Fitting a nanobody to a phosphatidylcholine transfer protein

This site on the phosphatidylcholine transfer protein of bdelloid rotifers poses a mixed chemical problem. Greasy and aromatic side chains, spread across loops and a helical face, lie among charged lysines and exposed backbone. A binder has to cover the oily surface while supplying partners for the polar groups it takes away from water. All structures and binding effects described here are computed, not measured.

The target sequence is: MDPFLSIEELAREFDTPNLTDWKLFSQNSSLSCYRRTHQKLIYYKFFHHLPDISPDVLHNVVLDVEYRVVWDKYLKEGRKISDGDKNGIYWLMSMPLFMSNRDYTFVQEQGEYDIGDRHFYYASTHCEEFKNELPRKKIIRIENCQSQTIICTDGAKGSKTVVLYSEDPRGSFPKAAWSWAAKFGIPLYAKLTHNACKTYPQWIKDKNIIVPNVIEDDADSAAAETAAAAAAAASAIISPEDSVVDNDDSHNEQEQDQE

The starting nanobody is: QVQLVESGGGSVQAGGSLRLSCAASGKINSTWAFGWFRQAPGKEREGVAALLRVIDATYYADSVKGRFTVSLDNAKNTVYLQMNSLKPEDTALYYCAADSHGLLNLKDPDSAQYWGQGTQVTVSA

Co-folded model of the target and the binder:
């Protein structure tokens, strides 16, 4: 069953989240992340509350591709790409431990929607082949990935976000990578995003650039980057759920030879 | 700002032992990862061992597993590499490395945020 939702269904997640068959994976005071595995695909559902960041500021941070390269610790490379027929984004993501780094080529869509009396910012992405972005040596190309992100007001000064993500991670991940992601990787992504939103007004001022980066090309790429950043943090941690065994040396050896 | 200073290198005959130390100065907490890399003449720098504090886990390259042990003295902010059963192939310049965000990857030296100056280990036949 594909857990990805219509816009209306996704909007309902803010009020009545559907967590049937989802397991809590990571949580702190501002976020919760649930995980589900089905047929080699790993699925994540994120809920994130930024009580001091408005939806439009968060949306603008997502739209500013140049800014992302500055603040995203996980992103080794990020650039807009095209193959003549379509536009997209290339990502090279850092992985911890002995894991091979992963790269992605993906397309994205974005929009804004009114559902009832609430206003939502929406983005979706999916992995797609770009003819001129060939696989790289010692890097694992993720070929099957999809995301949905929706953002709205928290009713006061802040914003709430729901992210759905899936990918085929192409390989097994060690037990320690799961622990790293749950205890550190996902919370770190949330902290980096929050800090980026806080510093965005000053960064714009220093660059002397006003909203002109929000043109058609930037809009298409920027919305997907928030979803993809959440996905990249989640993907750094993917391994089979049945391999959860506490601290032993065997998990290190199996990691080194992953494609 | 953090600085890493290695010590304990030297010459030893095959089968011998050495213990390397890496003293870290500056503000360090439980989010940090520490590791050891080495570079033999004419070869690329390679990861040897790592310690990730946030999950209390250690990792080793296959070539040293069972012979080398990485550890941390929290009170002294010092990372150690105990090297036993040394082989001539272990001859290299050994570097201490760290990352404040726990993203140290022994397959990717660029993942390290901080480096020490290196300490030479020479193992004679």
């Amino acid at each position: 069953m594909d857990p990805f939702l219509s816009i209306e269904e996704l909007a309902r997640e803010f009020d009545t989240p559907n967590l049937t068959d989802w397991k809590l994976f990571s949580q702190n005071s501002s976020l919760s992340c649930y995980r589900r595995t089905h047929q080699k695909l790993i699925y994540y559902k994120f809920f994130h509350h930024l009580p001091d960041i408005s939806p439009d500021v968060l949306h603008n941070v997502v739209l500013d591709v140049e800014y992302r390269v500055v603040w995203d610790k996980y992103l080794k490379e990020g650039r807009k790409i095209s193959d003549g027929d379509k536009n997209g984004i290339y990502w090279l993501m850092s992985m911890p431990l002995f894991m091979s780094n992963r790269d992605y080529t993906f397309v994205q869509e974005q929009g804004e929607y009114d559902i009832g009396d609430r206003h939502f910012y929406y983005a979706s992405t999916h992995c797609e082949e770009f003819k001129n972005e060939l696989p790289r040596k010692k890097i694992i190309r993720i070929e099957n990935c999809q995301s949905q992100t929706i953002i709205c007001t928290d009713g006061a000064k802040g914003s709430k976000t729901v992210v759905l993500y899936s990918e085929d991670p192409r390989g097994s991940f060690p037990k320690a990578a799961w622990s790293w992601a749950a205890k550190f990787g996902i919370p770190l992504y949330a902290k980096l995003t929050h800090n980026a939103c806080k510093t965005y007004p000053q960064w714009i001022k220093d660059k002397n650039i006003i909203v002109p980066n929000v043109i058609e090309d930037d809009a298409d790429s920027a919305a997907a980057e928030t979803a993809a950043a959440a996905a990249a943090a989640a993907s750094a941690i993917i391994s089979p759920e049945d391999s959860v065994v506490d601290n032993d040396d065997s998990h290190n050896e199996q990691e080194q030879d992953q494609e | 700002q953090v600085q890493l200073v290695e010590s304990g290198g030297g010459s030893v005959q095959a089968g011998g032992s050495l213990r390397l130390s890496c003293a870290a100065s500056g503000k360090i907490n439980s989010t940090w990862a520490f590791g050891w890399f080495r570079q033999a003449p004419g070869k690329e720098r390679e990861g040897v061992a790592a310690l990730l504090r946030v999950i209390d886990a250690t990792y080793y390259a296959d070539s040293v597993k069972g012979r080398f042990t990485v550890s941390l003295d929290n009170a002294k902010n010092t990372v150690y590499l105990q090297m036993n059963s040394l082989k001539p192939e272990d001859t290299a310049l050994y570097y201490c490395a760290a990352d404040s965000h726990g993203l140290l990857n022994l397959k990717d030296p660029d993942s390290a945020q901080y480096w020490g100056q290196g300490t030479q280990v020479t193992v004679s036949a």

Numbering runs sequentially along each chain, without an antibody scheme. Initially, the binder's CDR3 runs along the target's Met95 to Met99 loop and reaches Trp180, while CDR2 meets both loop and helix. Each mutant is compared with the incumbent, the best design so far. Substitutions are always in the binder.

Changing leucine 52 to phenylalanine in CDR2 is predicted to diminish binding. The leucine rests against the target's Leu97, but the mutant has no reliable modelled placement, so contacts cannot explain the loss.

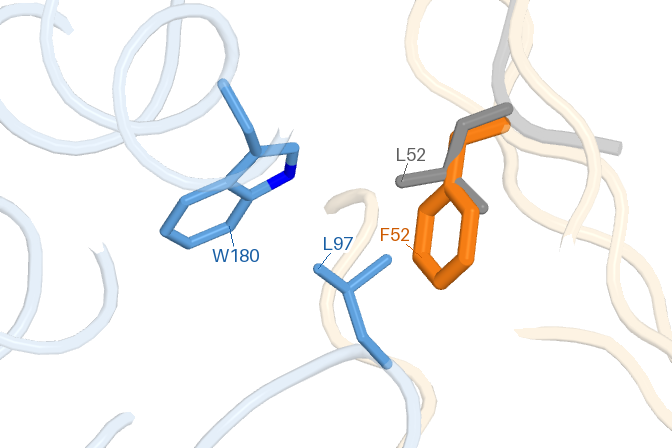
Leucine 52 to phenylalanine near target Leu97 and Trp180, with the old side chain gray, the new one orange and target residues blue. Only one of the repeated predictions is pictured each time, with dashes for its possible hydrogen bonds; a bond that most other predictions lack is treated as absent in the text.

With aspartate 56 to tyrosine, glycine 102 to isoleucine and leucine 106 to serine, the modelled interaction gets weaker. Asp56 has no lasting contact, whereas Gly102 and Leu106 make backbone hydrogen bonds to the target's Trp180 and Leu97, respectively. Leu106 also covers target Phe98, a job serine is poorly built for. The mutant's position is uncertain, and no single substitution can be blamed.

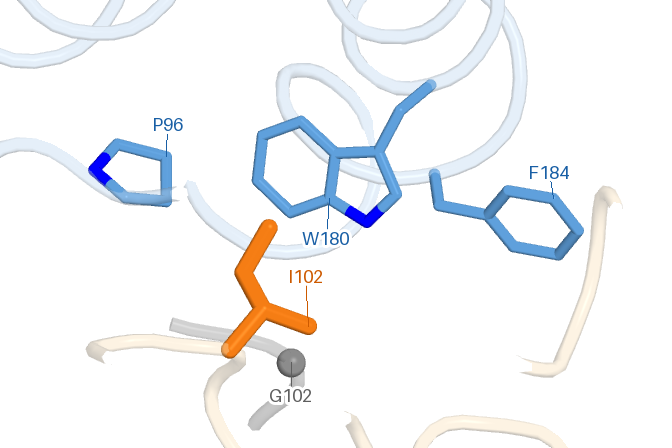
Glycine 102 to isoleucine, with target Pro96, Trp180 and Phe184.

Pairing leucine 52 to isoleucine with leucine 106 to isoleucine is predicted to diminish binding. Both leucines meet the target's Leu97 and Phe98 patch. Isoleucine is equally greasy but branches nearer the backbone, which might spoil the fit, though no dependable complex emerges to check this.

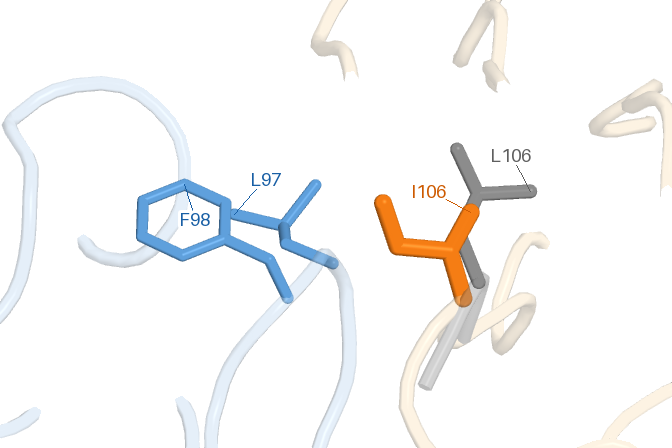
Leucine 106 to isoleucine beside target Leu97 and Phe98.

Leucine 52 to tyrosine, tyrosine 59 to glutamine and serine 100 to asparagine together leave predicted binding about the same. Tyr52 keeps touching the target's Leu97 and adds a hydrogen bond to its backbone. Gln59 retains target Leu97 and Phe98 but loses Ala176, and position 100 stays unengaged. Gains and losses may cancel, and the incumbent stays.

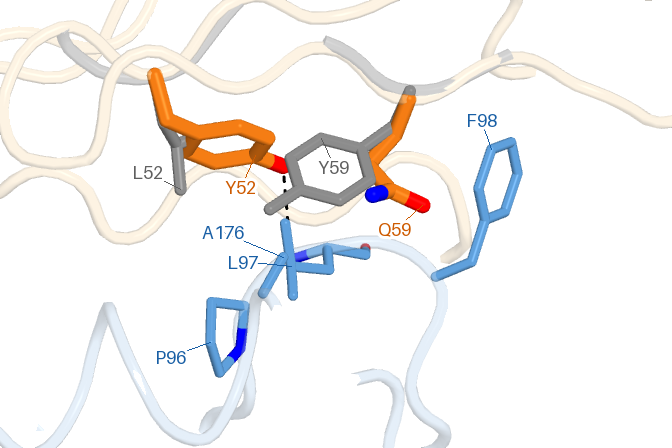
Tyrosine 59 to glutamine and leucine 52 to tyrosine near target Pro96, Leu97, Phe98 and Ala176, with the old binder overlaid on the new pose.

In CDR1, threonine 31 to asparagine leaves the modelled interaction essentially unchanged and is not kept. Either side chain leans on the target's Phe184, although the binder's Asn105 stops nestling against target Met95.

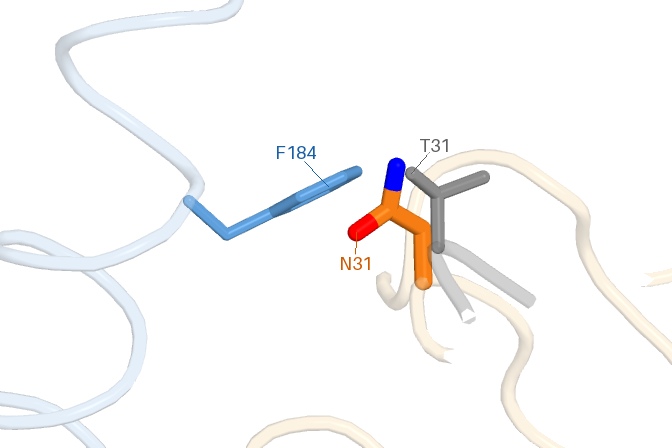
Threonine 31 to asparagine beside target Phe184.

Combining tyrosine 59 to isoleucine with leucine 106 to methionine is predicted to boost binding, and this mutant becomes the incumbent. Ile59 keeps the target's Leu97 and Phe98 while releasing Ala176. Met106 preserves the backbone bond to Leu97 and the contact with Phe98, and now also lies against Leu97. The binder resettles, and its Asn105 leaves target Pro96. Flexible methionine may mould better to this greasy patch, but the two substitutions cannot be separated.

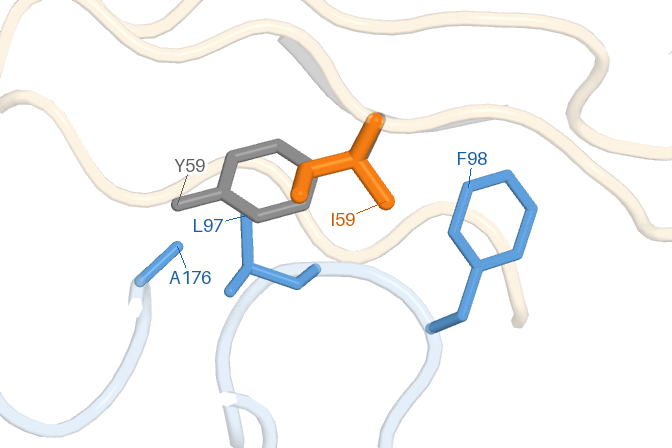
Tyrosine 59 to isoleucine near target Leu97, Phe98 and Ala176, with the old binder overlaid on the new pose.

The modelled interaction gets weaker with glycine 102 to tyrosine. The ring reaches the target's Trp180, Phe184 and Leu188, but the backbone hydrogen bond to Trp180 disappears. Nearby, the binder's Leu103 loses target Tyr74, and Asn105 loses its bond to the target's Met99 backbone. The added bulk seems to disturb CDR3 more than the new hydrophobic contact repays.

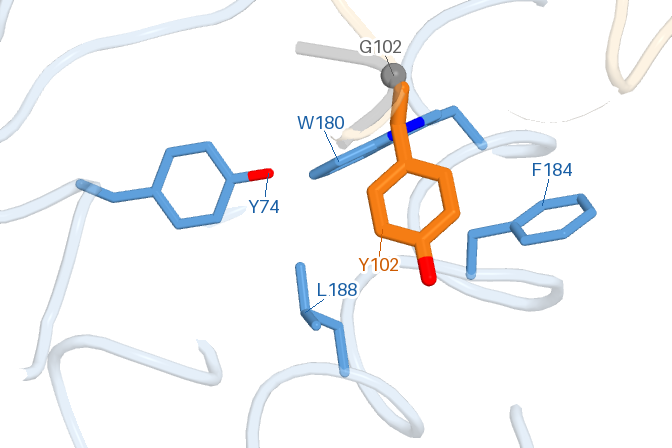
Glycine 102 to tyrosine among target Tyr74, Trp180, Phe184 and Leu188.

Valine 54 to tyrosine makes no appreciable difference to predicted binding and is set aside. Valine touches the target's Phe184; tyrosine keeps that contact, lies along Lys183 and hydrogen-bonds to its backbone as the binder moves. The contacts do not reveal why these additions bring no benefit.

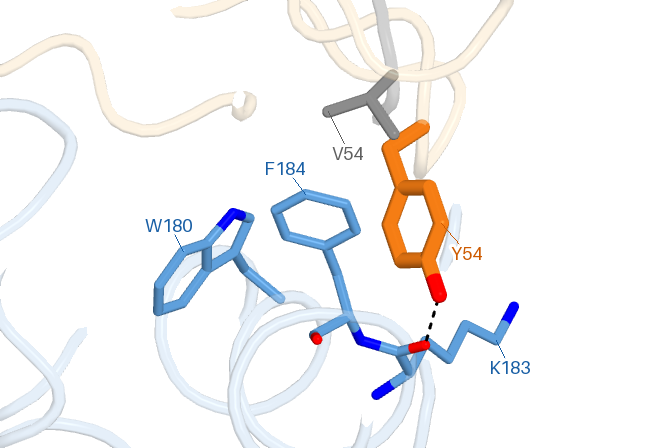
Valine 54 to tyrosine near target Trp180, Lys183 and Phe184.

Glycine 102 to histidine plus asparagine 105 to aspartate is predicted to diminish binding. His102 meets the target's Phe184 but forfeits the Trp180 bond. Asp105 bonds to target Ser94, abandoning Asn101 and the backbone of Met95 and Met99, plausibly because aspartate cannot donate hydrogen bonds as asparagine does. In the rearranged complex the binder's Lys107 takes over those backbone partners, but its Glu44 loses a salt bridge to target Lys138. Either substitution could be responsible.

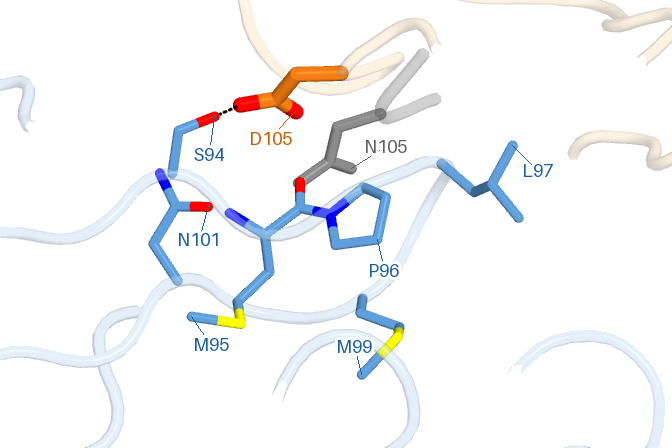
Asparagine 105 to aspartate, with target Ser94, Met95, Pro96, Leu97, Met99 and Asn101.

On changing aspartate 108 to valine, the modelled interaction gets much weaker. The aspartate forms a salt bridge with the target's Lys76 and a hydrogen bond with Asn101. Valine can do neither, and the mutant finds no convincing placement, suggesting that this charge anchors CDR3.

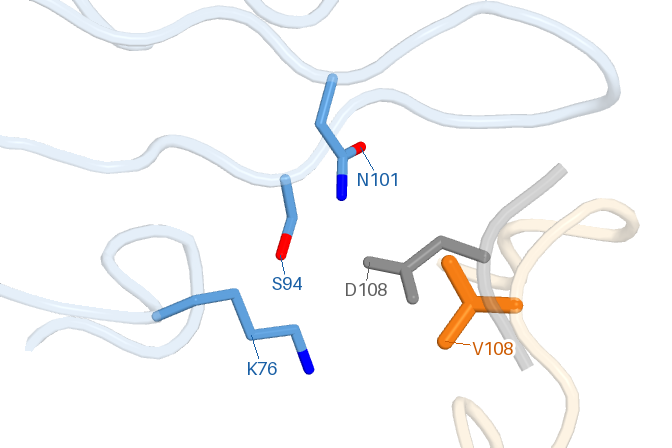
Aspartate 108 to valine near target Lys76, Ser94 and Asn101.

Aspartate 99 to glycine, leucine 103 to isoleucine and aspartate 108 to tryptophan are together predicted to diminish binding sharply. In the incumbent, Asp99 has no persistent partner, while Leu103 fits among the target's Tyr74, Pro96 and Trp180. The new complex is too uncertain to read. Losing the acid at 108 again could suffice, so this says little about the other substitutions.

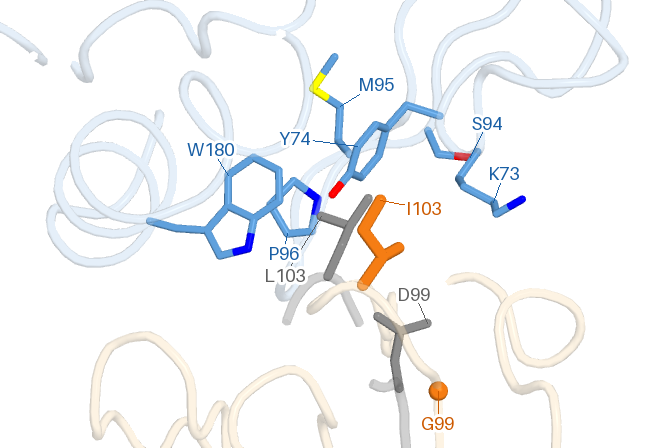
Leucine 103 to isoleucine and aspartate 99 to glycine, with target Lys73, Tyr74, Ser94, Met95, Pro96 and Trp180.

Glycine 102 to serine is predicted to boost binding, giving a new incumbent. With some repositioning of the binder, serine preserves the backbone bond to the target's Trp180 and adds contact with Phe184. Tyrosine and histidine also reach Phe184 but lose that bond, so serine probably succeeds by being small enough to allow both.

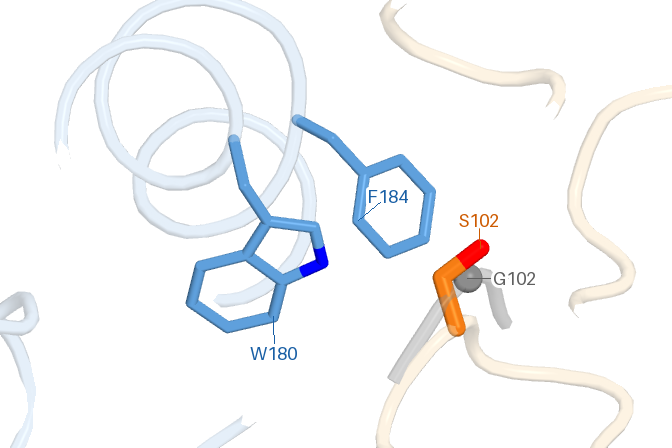
Glycine 102 to serine beside target Trp180 and Phe184.

After isoleucine 55 to asparagine, the modelled interaction gets weaker. Isoleucine spans the target's Ala176, Ser179, Trp180 and Lys183. Asparagine offers only a hydrogen bond to Ser179, although the binder's Ser102 settles closer to Trp180. An amide is costly to pull out of water and may suit this largely nonpolar spot poorly.

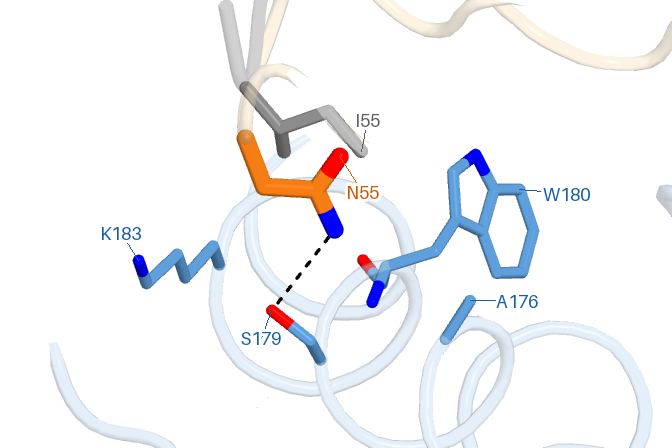
Isoleucine 55 to asparagine near target Ala176, Ser179, Trp180 and Lys183.

Leucine 52 to phenylalanine, now made on the current incumbent, is predicted to boost binding and is kept. Leucine touches only the target's Leu97, whereas the ring also reaches Pro96 and Trp180, bridging loop and helix. The same substitution fared worse in the starting design, so its value apparently depends on the intervening changes at 59, 102 or 106.

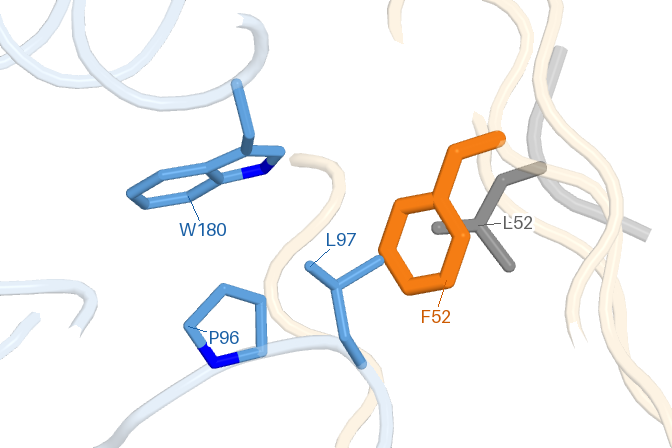
Leucine 52 to phenylalanine among target Pro96, Leu97 and Trp180.

Predicted binding holds about level with threonine 31 to serine, and the incumbent stands. Serine still touches the target's Phe184, while the binder's Leu103 slips off target Lys73. Threonine's methyl group appears dispensable.

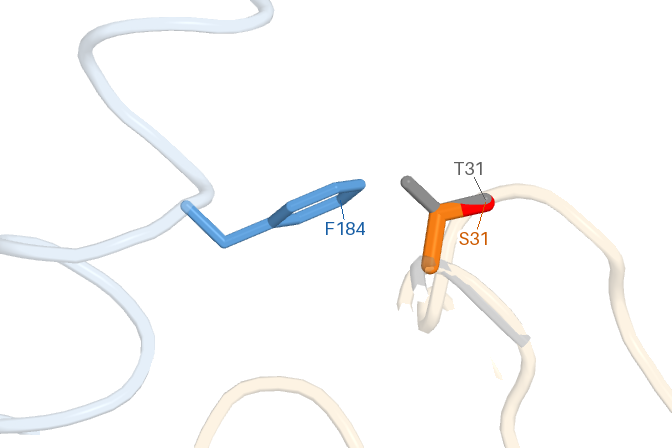
Threonine 31 to serine beside target Phe184.

With isoleucine 55 to proline, threonine 58 to aspartate and isoleucine 59 to threonine, the modelled interaction gets stronger, and all are carried forward. Pro55 only grazes the target's Ala176 and Ser179, Thr59 merely brushes Leu97 and Phe98, and position 58 remains unengaged. However, the binder reseats itself: its Arg53 makes a backbone hydrogen bond to target Lys183, Val54 reaches Ser179, and Asp99 forms a salt bridge with Lys73. The benefit may come from this new seating, but no substitution can be credited alone.

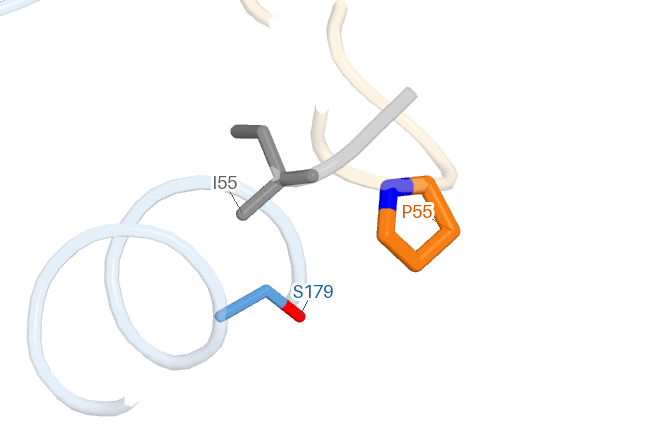
Isoleucine 55 to proline near target Ser179, with the old binder overlaid on the new pose.

This mutant is the best design overall, with a confidently modelled interface and much stronger predicted binding than the start. It carries Phe52, Pro55, Asp58, Thr59, Ser102 and Met106.

Its sequence is: QVQLVESGGGSVQAGGSLRLSCAASGKINSTWAFGWFRQAPGKEREGVAALFRVPDADTYADSVKGRFTVSLDNAKNTVYLQMNSLKPEDTALYYCAADSHSLLNMKDPDSAQYWGQGTQVTVSA

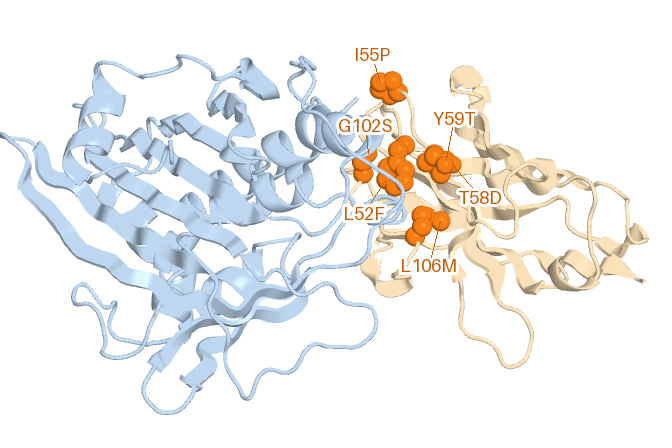
The final complex, with the target pale blue, the binder pale orange and side chains that differ from the start as orange spheres.

For this target, the predictions favor a CDR3 that satisfies polar groups while covering hydrophobic ones. Binder Leu104 and Met106 pair with the backbone of target Leu97, Asn105 bonds to the backbone of Met95 and Met99, and an acid at 108 meets Lys76, with Asp99 meeting Lys73. Around these, the models favor greasy side chains at 103 against target Tyr74 and Trp180, at 106 against Leu97 and Phe98, and at 54 against Phe184. Position 102 does best with a small residue such as serine, and phenylalanine at 52 helps in the right surroundings. Position 31 tolerates several small polar residues. The predictions argue against removing the charge at 108, placing a bulky ring at 102, or putting asparagine alone into position 55.